Scientist: The target is acyl carrier protein from Falseniella ignava: MNENSETYTVVRDMIVERFGVEEEKVAPSMTFDDLGADSLDVVELVMDIEDRFDIQFDDDRIGELNNIADAIDYIEELKGA

The starting antibody Fv, numbered sequentially along each chain, is: VH: QVQLVQSGAEVKKPGSSVKVSCKASGGTLKYGRVSWVRQAPGQGLEWMGWISFDYGRTNYAQKFQGRVIITADESSNTAYMELNSLKSEDTAVYYCAKGGTRRSGGRYTFGPRYLAIWGQGTMVTVSS VL: DIVLTQTPLSLPVSLGDQASISCRSSQSGSELRARFLRHWYLQKPGQSPKLLIYKVSNKTSGVPDRFSGSGSGTDFTLKISRVEAEDLGVYFCSQYQSSRGHTFGAGTKLELK

The two are predicted to dock like this:
């Protein structure tokens, strides 16, 4: 996962805005628990991502996302499809 | 909180165009979306499209594709909706509406997928 | 595309009555997402629509306790336990869908008998 990627930058900014964390503290290995996000927060974040990138996550894959890197990798997978 | 104020009523002839403005005060339109929704006299609500200020991304309802242009000017905190090739059935009240208001502590008060704040509406009458 | 079928279209009541308005989505879709996408708006006479309930069951600030929302499957419902005069108007259900935007039901006019 590339921290300088366009996808990472967009998702990081979404996380900063939604959760109020400092940009410098957001990292690919950061878990959604680290953000204080519950499962409903993750679903809403996913829907924000889907709208931004014009993609659709499989519901089964949402539950498999543990950290920001997982989300970025899946976004890139869906963009390439 | 954010308030949306729209431009005044307009009377137009068939075949012309109208451009309605929607200015925000008490907050920025920079984040989130502004939607346009219309309501013909005595009728229900019909979503026309939205714009996301961050990226200038638009999404138009299929019915209006090719006739509607939604734009935004971040510096004036204003969104616009232009409807071209007007017909008498375009007579309606046109609303701008938004969600995506930031909560204390960084979480959204209202998300981008529902319309928490509405303008006062702009009556557009199309008559020959 | 999504069609929202709203029933009834007209709901005459006496003040103090219980009222129930139903909305059925043509999209059977994801149960995980459905409650984040479905909302209710109230338009009082001469006013702009206002968000009343978002995400099926969350009341907007200032909405009285007599209002409640619920949903299951393709159906979601708005209930008013005891109708007051200020509740009169047209209620619209809505559903959001990525790439399709917002869809509204035809509206239910809550009016005095």
């Amino acid at each position: 996962m590339n921290e300088n990627s366009e996808t990472y930058t967009v998702v990081r900014d979404m996380i900063v805005e939604r959760f109020g964390v400092e940009e410098e503290k957001v990292a690919p290995s950061m878990t959604f628990d680290d953000l204080g996000a519950d499962s409903l927060d993750v679903v809403e974040l996913v829907m924000d991502i889907e709208d931004r990138f014009d993609i659709q996550f499989d519901d089964d894959r949402i539950g498999e996302l543990n950290n920001i890197a997982d989300a970025i990798d899946y976004i890139e997978e869906l963009k390439g499809a | 909180q954010v308030q949306l104020v729209q431009s005044g009523a307009e009377v137009k002839k068939p075949g012309s165009s109208v451009k309605v403005s929607c200015k925000a005060s008490g907050g920025t339109l920079k984040y989130g979306r502004v939607s346009w929704v219309r309501q013909a006299p005595g009728q229900g609500l019909e979503w026309m499209g939205w714009i996301s200020f961050d990226y200038g991304r638009t999404n138009y309802a299929q019915k209006f594709q090719g006739r509607v242009i939604i734009t935004a000017d971040e510096s004036s905190n204003t969104a616009y909706m232009e409807l071209n090739s007007l017909k008498s059935e375009d007579t309606a009240v046109y609303y701008c509406a938004k969600g995506g208001t930031r909560r204390s502590g960084g979480r959204y008060t209202f998300g981008p997928r529902y319309l928490a704040i509405w303008g006062q509406g702009t009556m557009v009458t199309v008559s020959s | 595309d999504i069609v929202l079928t709203q029933t009834p279209l007209s709901l005459p009541v006496s003040l103090g009555d219980q009222a129930s308005i139903s909305c059925r989505s043509s999209q059977s879709g994801s149960e995980l997402r459905a409650r984040f996408l479905r909302h209710w708006y109230l338009q009082k006479p001469g006013q702009s629509p206002k968000l009343l309930i978002y995400k099926v069951s969350n009341k907007t600030s200032g909405v009285p306790d007599r209002f409640s929302g619920s949903g299951s499957g393709t159906d979601f419902t708005l209930k008013i336990s005891r109708v007051e005069a200020e509740d009169l108007g047209v209620y619209f259900c809505s559903q959001y869908q990525s790439s399709r935007g917002h869809t509204f039901g035809a509206g239910t006019k809550l009016e005095l008998k």

All structures and binding effects here are computed and would need confirming by experiment.

The first trial is heavy-chain Arg102→Leu, where the arginine rests against target Glu17. Is that predicted to be neutral for binding?

Colleague: No, it's predicted to be beneficial, and this variant becomes the parent for further changes. Leucine only grazes target Arg18, but the pose shifts. Heavy-chain Arg33 and Arg103 gain hydrogen bonds to the target backbone at Asp51 and Glu17, respectively, while a salt bridge to target Asp41 and some other Glu17 contacts disappear. The benefit probably comes from this resettling.

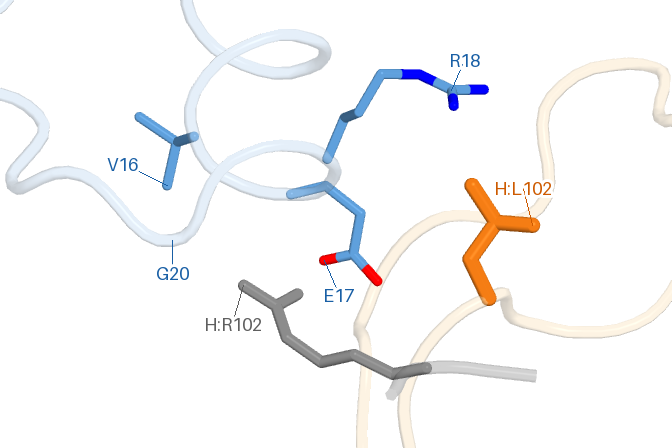
Heavy-chain Arg102→Leu, with the old side chain gray, the new one orange, and target Val16, Glu17, Arg18 and Gly20 blue. The close-ups each come from a single predicted structure, whose polar contacts are dashed; the text counts only contacts that most of the models share.

Scientist: Light-chain Leu32 lies against target Val43 and Asp59. With Leu32→His, would you expect a stronger or weaker binder?

Colleague: Weaker, by prediction, so leucine stays. Histidine loses Val43 and hardly reaches Asp59, and light-chain Ser30 loses its hydrogen bond to that aspartate. A polar ring seems a poor substitute for leucine beside the hydrophobic valine.

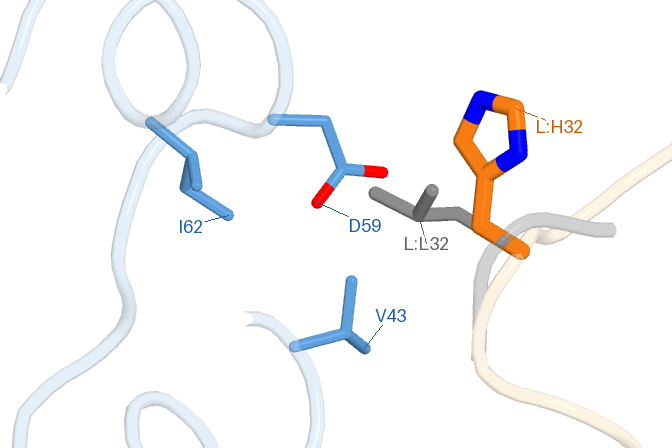
Light-chain Leu32→His with target Val43, Asp59 and Ile62.

Scientist: Heavy-chain Arg103 touches target Glu17 and hydrogen-bonds to its backbone. Does Arg103→Trp make the modelled binding better?

Colleague: No, it's predicted to bind worse. Tryptophan finds no lasting contact with the target, so the lost hydrogen bond and packing apparently go uncompensated.

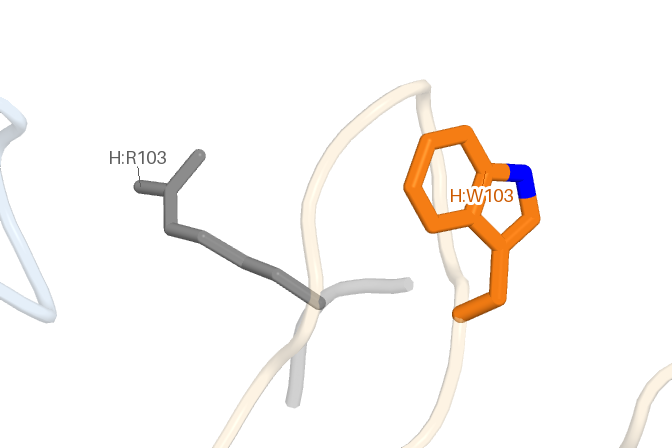
Heavy-chain Arg103→Trp, with the parent laid onto the new pose and no target residue near enough to draw.

Scientist: Heavy-chain Arg103→Tyr replaces the same Glu17 contact. How should it rank against the parent?

Colleague: Below it in predicted binding. No reliable pose emerges, so its contacts are uncertain. Both aromatic replacements suggest that arginine's flexible reach and hydrogen-bonding tip suit this spot better than a ring.

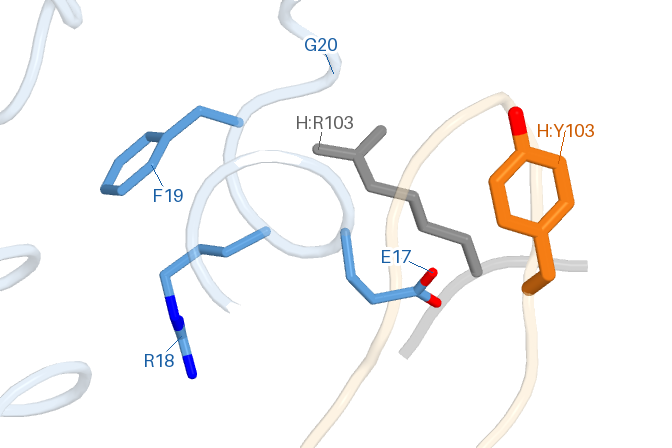
Heavy-chain Arg103→Tyr laid onto the parent's pose, with target Glu17, Arg18, Phe19 and Gly20.

Scientist: Heavy-chain Arg113 forms salt bridges with target Glu44, Asp48 and Asp51 and leans on Met47, but sits near the like charge of target Arg18. Does Arg113→Val strengthen predicted binding?

Colleague: No, predicted binding gets far weaker, and arginine stays. The variant's pose is too uncertain to interpret. A short, neutral valine cannot pair with that acidic cluster, which likely matters much more than any repulsion from Arg18.

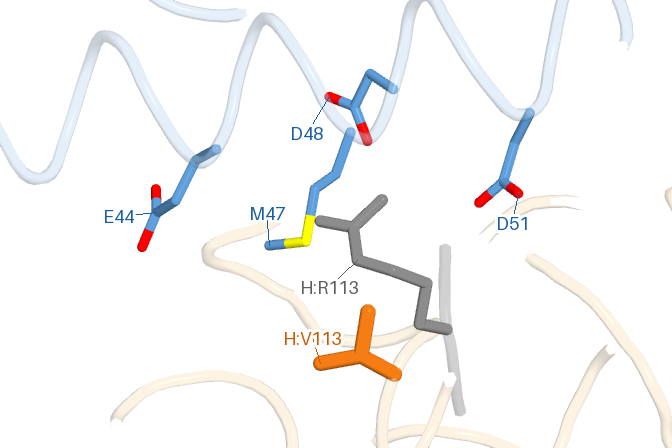
Heavy-chain Arg113→Val with target Glu44, Met47, Asp48 and Asp51.

Scientist: Light-chain Phe36 covers target Leu40, Val43, Glu44 and Met47. Is Phe36→Leu a neutral change?

Colleague: No, it's computed to be beneficial, and it carries forward. Leucine touches the same residues, while light-chain Leu32 reaches target Ser39 and heavy-chain Trp50 replaces heavy-chain Arg33 in packing against target Asp51. The smaller hydrophobic side chain may fit this helix face more comfortably.

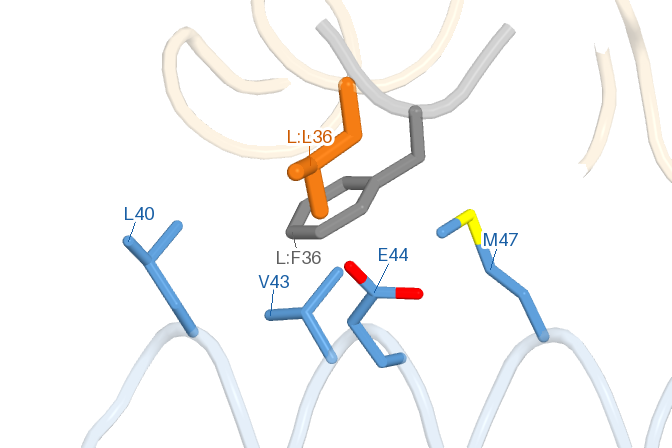
Light-chain Phe36→Leu with target Leu40, Val43, Glu44 and Met47.

Scientist: Heavy-chain Phe110 lies across target Asp48, Asp51 and Arg52. Would you expect Phe110→Arg to give a stronger or weaker binder?

Colleague: Weaker, in the prediction. Arginine makes no stable target contact despite the acids on this helix, and light-chain Leu32 loses target Ser39. Positive charge alone apparently cannot replace the ring's packing.

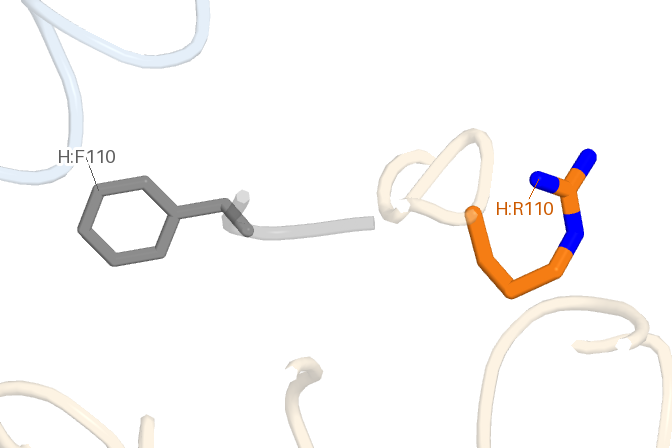
Heavy-chain Phe110→Arg, with the parent laid onto the new pose and no target residue near enough to draw.

Scientist: At that same patch, does heavy-chain Phe110→Ser improve the computed binding?

Colleague: No, computed binding is worse, so phenylalanine remains. Serine also fails to hold contact with the target. This position seems to need nonpolar bulk against the carbon portions of those charged residues.

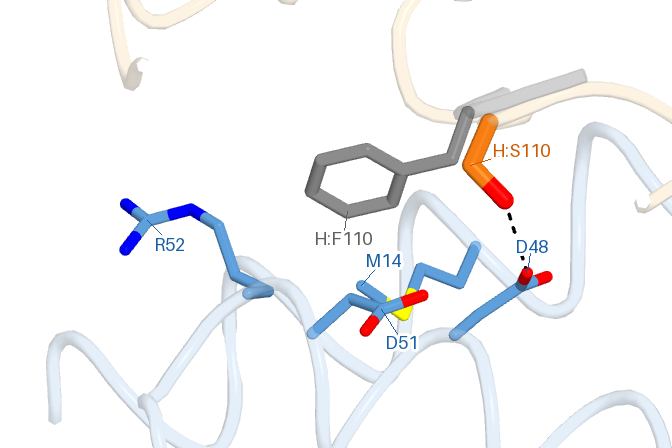
Heavy-chain Phe110→Ser with target Met14, Asp48, Asp51 and Arg52.

Scientist: Heavy-chain Gly106 just brushes target Glu17. Where does Gly106→Ile rank against the parent?

Colleague: Above it in predicted binding, making it the new parent. Isoleucine has no persistent target contact. Elsewhere, heavy-chain Arg33 and Arg57 gain packing against target Asp51 and Asp54, while heavy-chain Phe110 loses some of its own. The contacts don't clearly explain the gain, though replacing glycine may restrict the loop's shape.

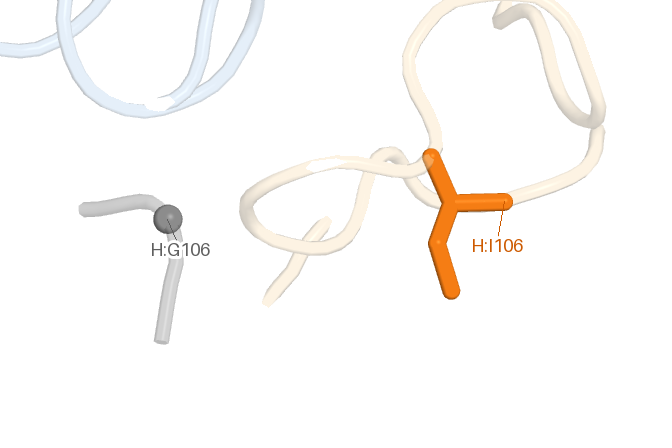
Heavy-chain Gly106→Ile, with the parent laid onto the new pose and no target residue near enough to draw.

Scientist: Light-chain Ser99 hydrogen-bonds to target Asp54 and, through its own backbone, to Asp51. Does Ser99→Pro strengthen modelled binding?

Colleague: No, modelled binding stays about the same, and the parent keeps serine. Proline rests against target Asp54 and Ile55, and heavy-chain Arg113 gains a salt bridge to target Asp51. Those gains may simply balance the lost hydrogen bonds.

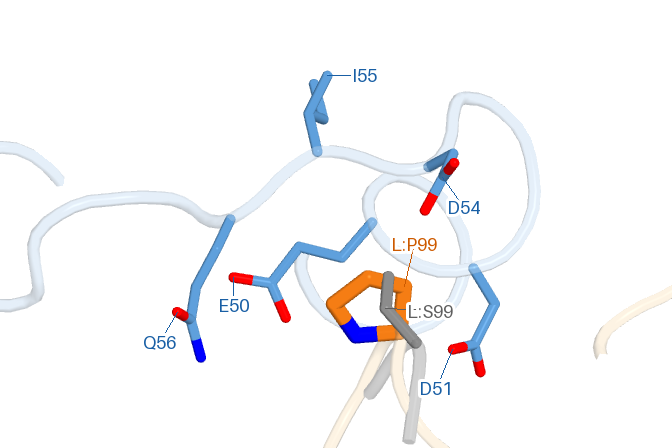
Light-chain Ser99→Pro with target Glu50, Asp51, Asp54, Ile55 and Gln56.

Scientist: Heavy-chain Tyr55 sits against target Arg52. Is Tyr55→Asp neutral?

Colleague: No, it's predicted to be detrimental. Aspartate forms a salt bridge with Arg52, but heavy-chain Arg57 loses its bridge to target Asp54 and ends up near Arg52's like charge. Heavy-chain Trp50 also leaves target Asp51. The new ion pair probably cannot repay the lost ring packing and disturbed neighbors.

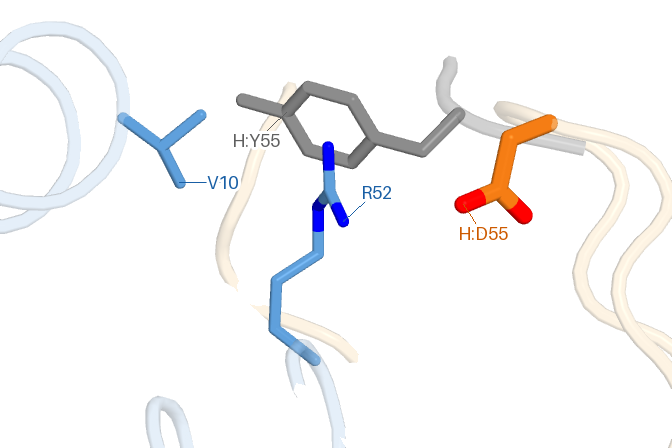
Heavy-chain Tyr55→Asp with target Val10 and Arg52.

Scientist: Light-chain Leu37 touches target Met47. Would you expect a stronger or weaker binder from Leu37→Thr?

Colleague: Stronger, as modelled, and the change is kept. Threonine still touches Met47. Heavy-chain Thr109 and Phe110 gain packing against target Glu17 and Arg52, and light-chain Ser99 bonds to the backbone of target Glu50, although heavy-chain Arg103 loses its bond to Glu17. A smaller residue may let the surrounding loops settle better.

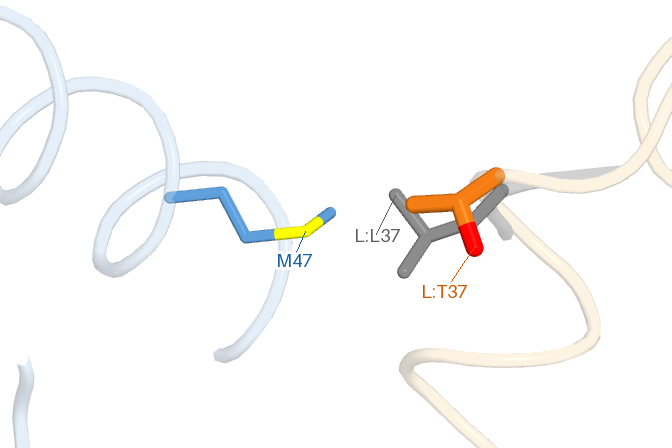
Light-chain Leu37→Thr with target Met47.

Scientist: Light-chain Leu36 contacts target Leu40, Val43, Glu44 and Met47. Does the reversal Leu36→Phe improve predicted binding in this parent?

Colleague: No, it's predicted to bind far worse, so leucine stays. Phenylalanine reaches the same residues, but light-chain Leu32 loses target Leu40 and light-chain Thr37 loses target Met47. The ring plausibly holds its neighbors off the helix, consistent with the earlier preference for leucine.

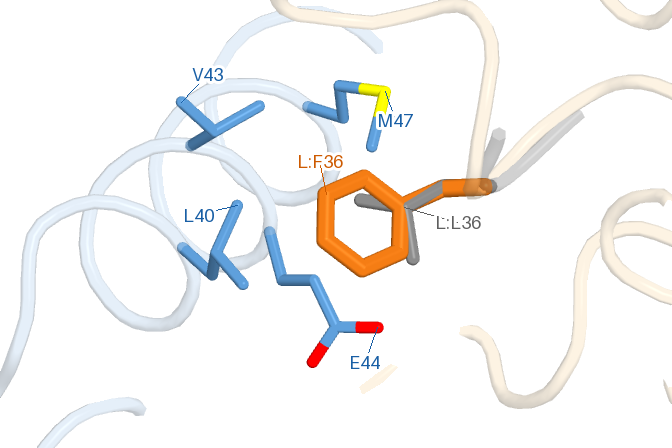
Light-chain Leu36→Phe with target Leu40, Val43, Glu44 and Met47.

Scientist: Light-chain Ser99 now hydrogen-bonds to target Asp51, Asp54 and the Glu50 backbone. How does Ser99→Pro rank against this parent?

Colleague: Above it in computed binding, and proline is adopted. It again meets target Asp54 and Ile55, and this time light-chain Ser98 gains packing against target Met47. The parents in the two proline trials differ only by light-chain Leu37→Thr, so threonine may leave room for that arrangement.

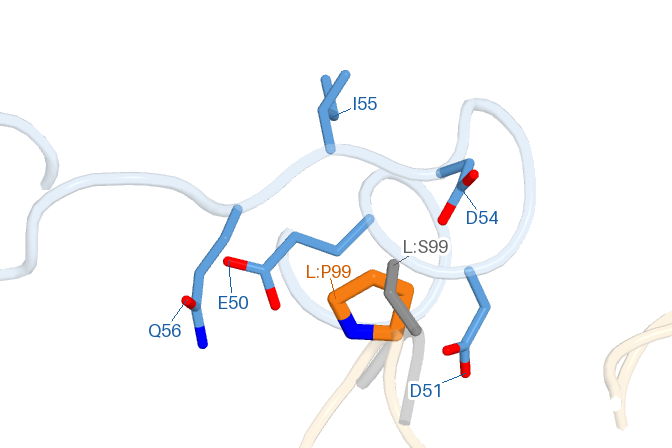
Light-chain Ser99→Pro with target Glu50, Asp51, Asp54, Ile55 and Gln56.

Scientist: Light-chain Ser98 touches target Met47 and Glu50, hydrogen-bonding to Glu50 and, through its own backbone, to Gln56. Does Ser98→Glu strengthen predicted binding?

Colleague: No, predicted binding gets weaker. Glutamate loses those contacts and sits near target Asp51, while heavy-chain Arg113 trades its bridge to target Glu44 for one to Asp51. Extra length and negative charge likely both suit this acidic site poorly.

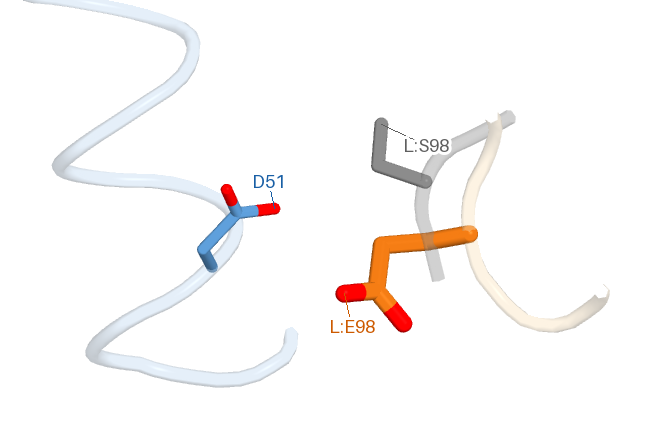
Light-chain Ser98→Glu with target Asp51, the parent laid onto the new pose.

Scientist: Heavy-chain Tyr55 still rests on target Arg52. Is Tyr55→Phe a neutral change?

Colleague: Yes, neutral by prediction, and tyrosine stays. Phenylalanine preserves the Arg52 contact. Together with the aspartate result, that suggests the ring matters and the hydroxyl adds little.

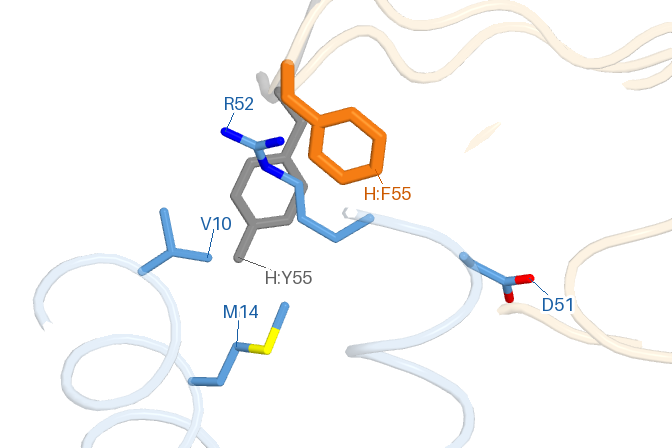
Heavy-chain Tyr55→Phe with target Val10, Met14, Asp51 and Arg52.

Scientist: Heavy-chain Phe110 spans target Asp48, Asp51 and Arg52 in this parent. Would you expect Phe110→Leu to be stronger or weaker?

Colleague: Neither; predicted binding is comparable, and the parent stands. Leucine keeps those contacts, and heavy-chain Arg107 gains salt bridges to target Asp13 and Glu23 without a net benefit. Given the arginine and serine results, hydrophobic bulk seems to count here more than aromaticity.

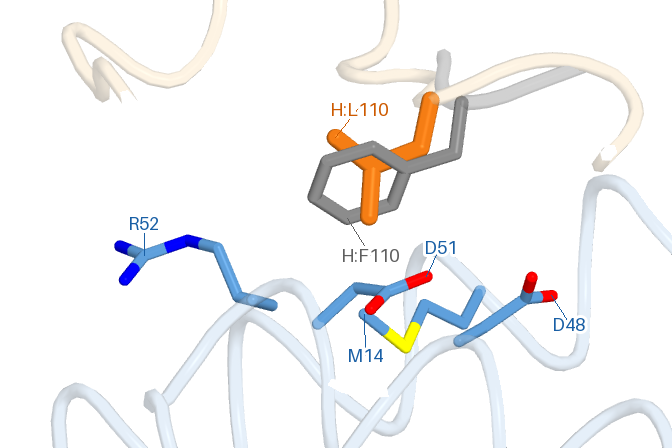
Heavy-chain Phe110→Leu with target Met14, Asp48, Asp51 and Arg52.

Scientist: Heavy-chain Arg57 hydrogen-bonds to the target backbone at Asp51 and Arg52 and lies against Asp54. Does Arg57→Asn make modelled binding better?

Colleague: No, modelled binding stays about the same, so arginine remains. Asparagine only skims Asp51 and Arg52, while heavy-chain Arg113 gains a salt bridge to Asp51. Perhaps that compensates, or the lost bonds contribute little.

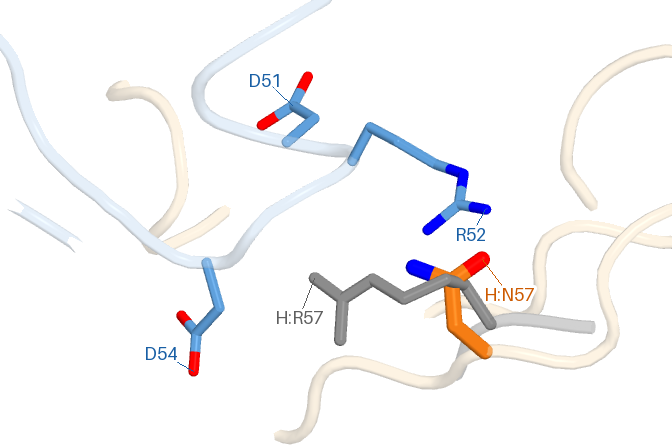
Heavy-chain Arg57→Asn with target Asp51, Arg52 and Asp54.

Scientist: Which design comes out best overall?

Colleague: The one carrying heavy-chain Arg102→Leu and Gly106→Ile with light-chain Phe36→Leu, Leu37→Thr and Ser99→Pro. It ranks far above the start in predicted binding, with a confidently modelled interface. Its sequence is: VH: QVQLVQSGAEVKKPGSSVKVSCKASGGTLKYGRVSWVRQAPGQGLEWMGWISFDYGRTNYAQKFQGRVIITADESSNTAYMELNSLKSEDTAVYYCAKGGTLRSGIRYTFGPRYLAIWGQGTMVTVSS VL: DIVLTQTPLSLPVSLGDQASISCRSSQSGSELRARLTRHWYLQKPGQSPKLLIYKVSNKTSGVPDRFSGSGSGTDFTLKISRVEAEDLGVYFCSQYQSPRGHTFGAGTKLELK

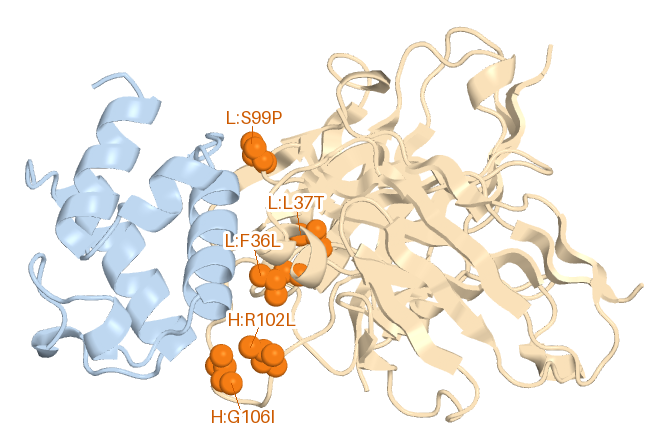
The whole final complex, with the target pale blue, the binder pale orange and side chains that differ from the start as orange spheres.

Scientist: What does this target want from a binder?

Colleague: The predictions favor modestly sized side chains over target Leu40, Val43 and Met47: leucines at light-chain 32 and 36, and threonine at 37. The surrounding acids call for well-placed positive charges, notably heavy-chain Arg113 at target Glu44 and Asp48. Heavy-chain Arg33 and light-chain Arg33 and Lys55 also form salt bridges, though no trial tests them.

Near target Arg52, the predictions favor a ring at heavy-chain 55 and phenylalanine or leucine at heavy-chain 110. They also favor the small, hydrogen-bonding light-chain Ser98 at target Glu50 and, once light-chain Thr37 is present, light-chain Pro99 against target Asp54 and Ile55.

On the light chain, they argue against histidine at 32, phenylalanine at 36 and glutamate at 98. On the heavy chain, they argue against aspartate at 55, aromatics at 103, polar replacements at 110 and giving up the arginine at 113.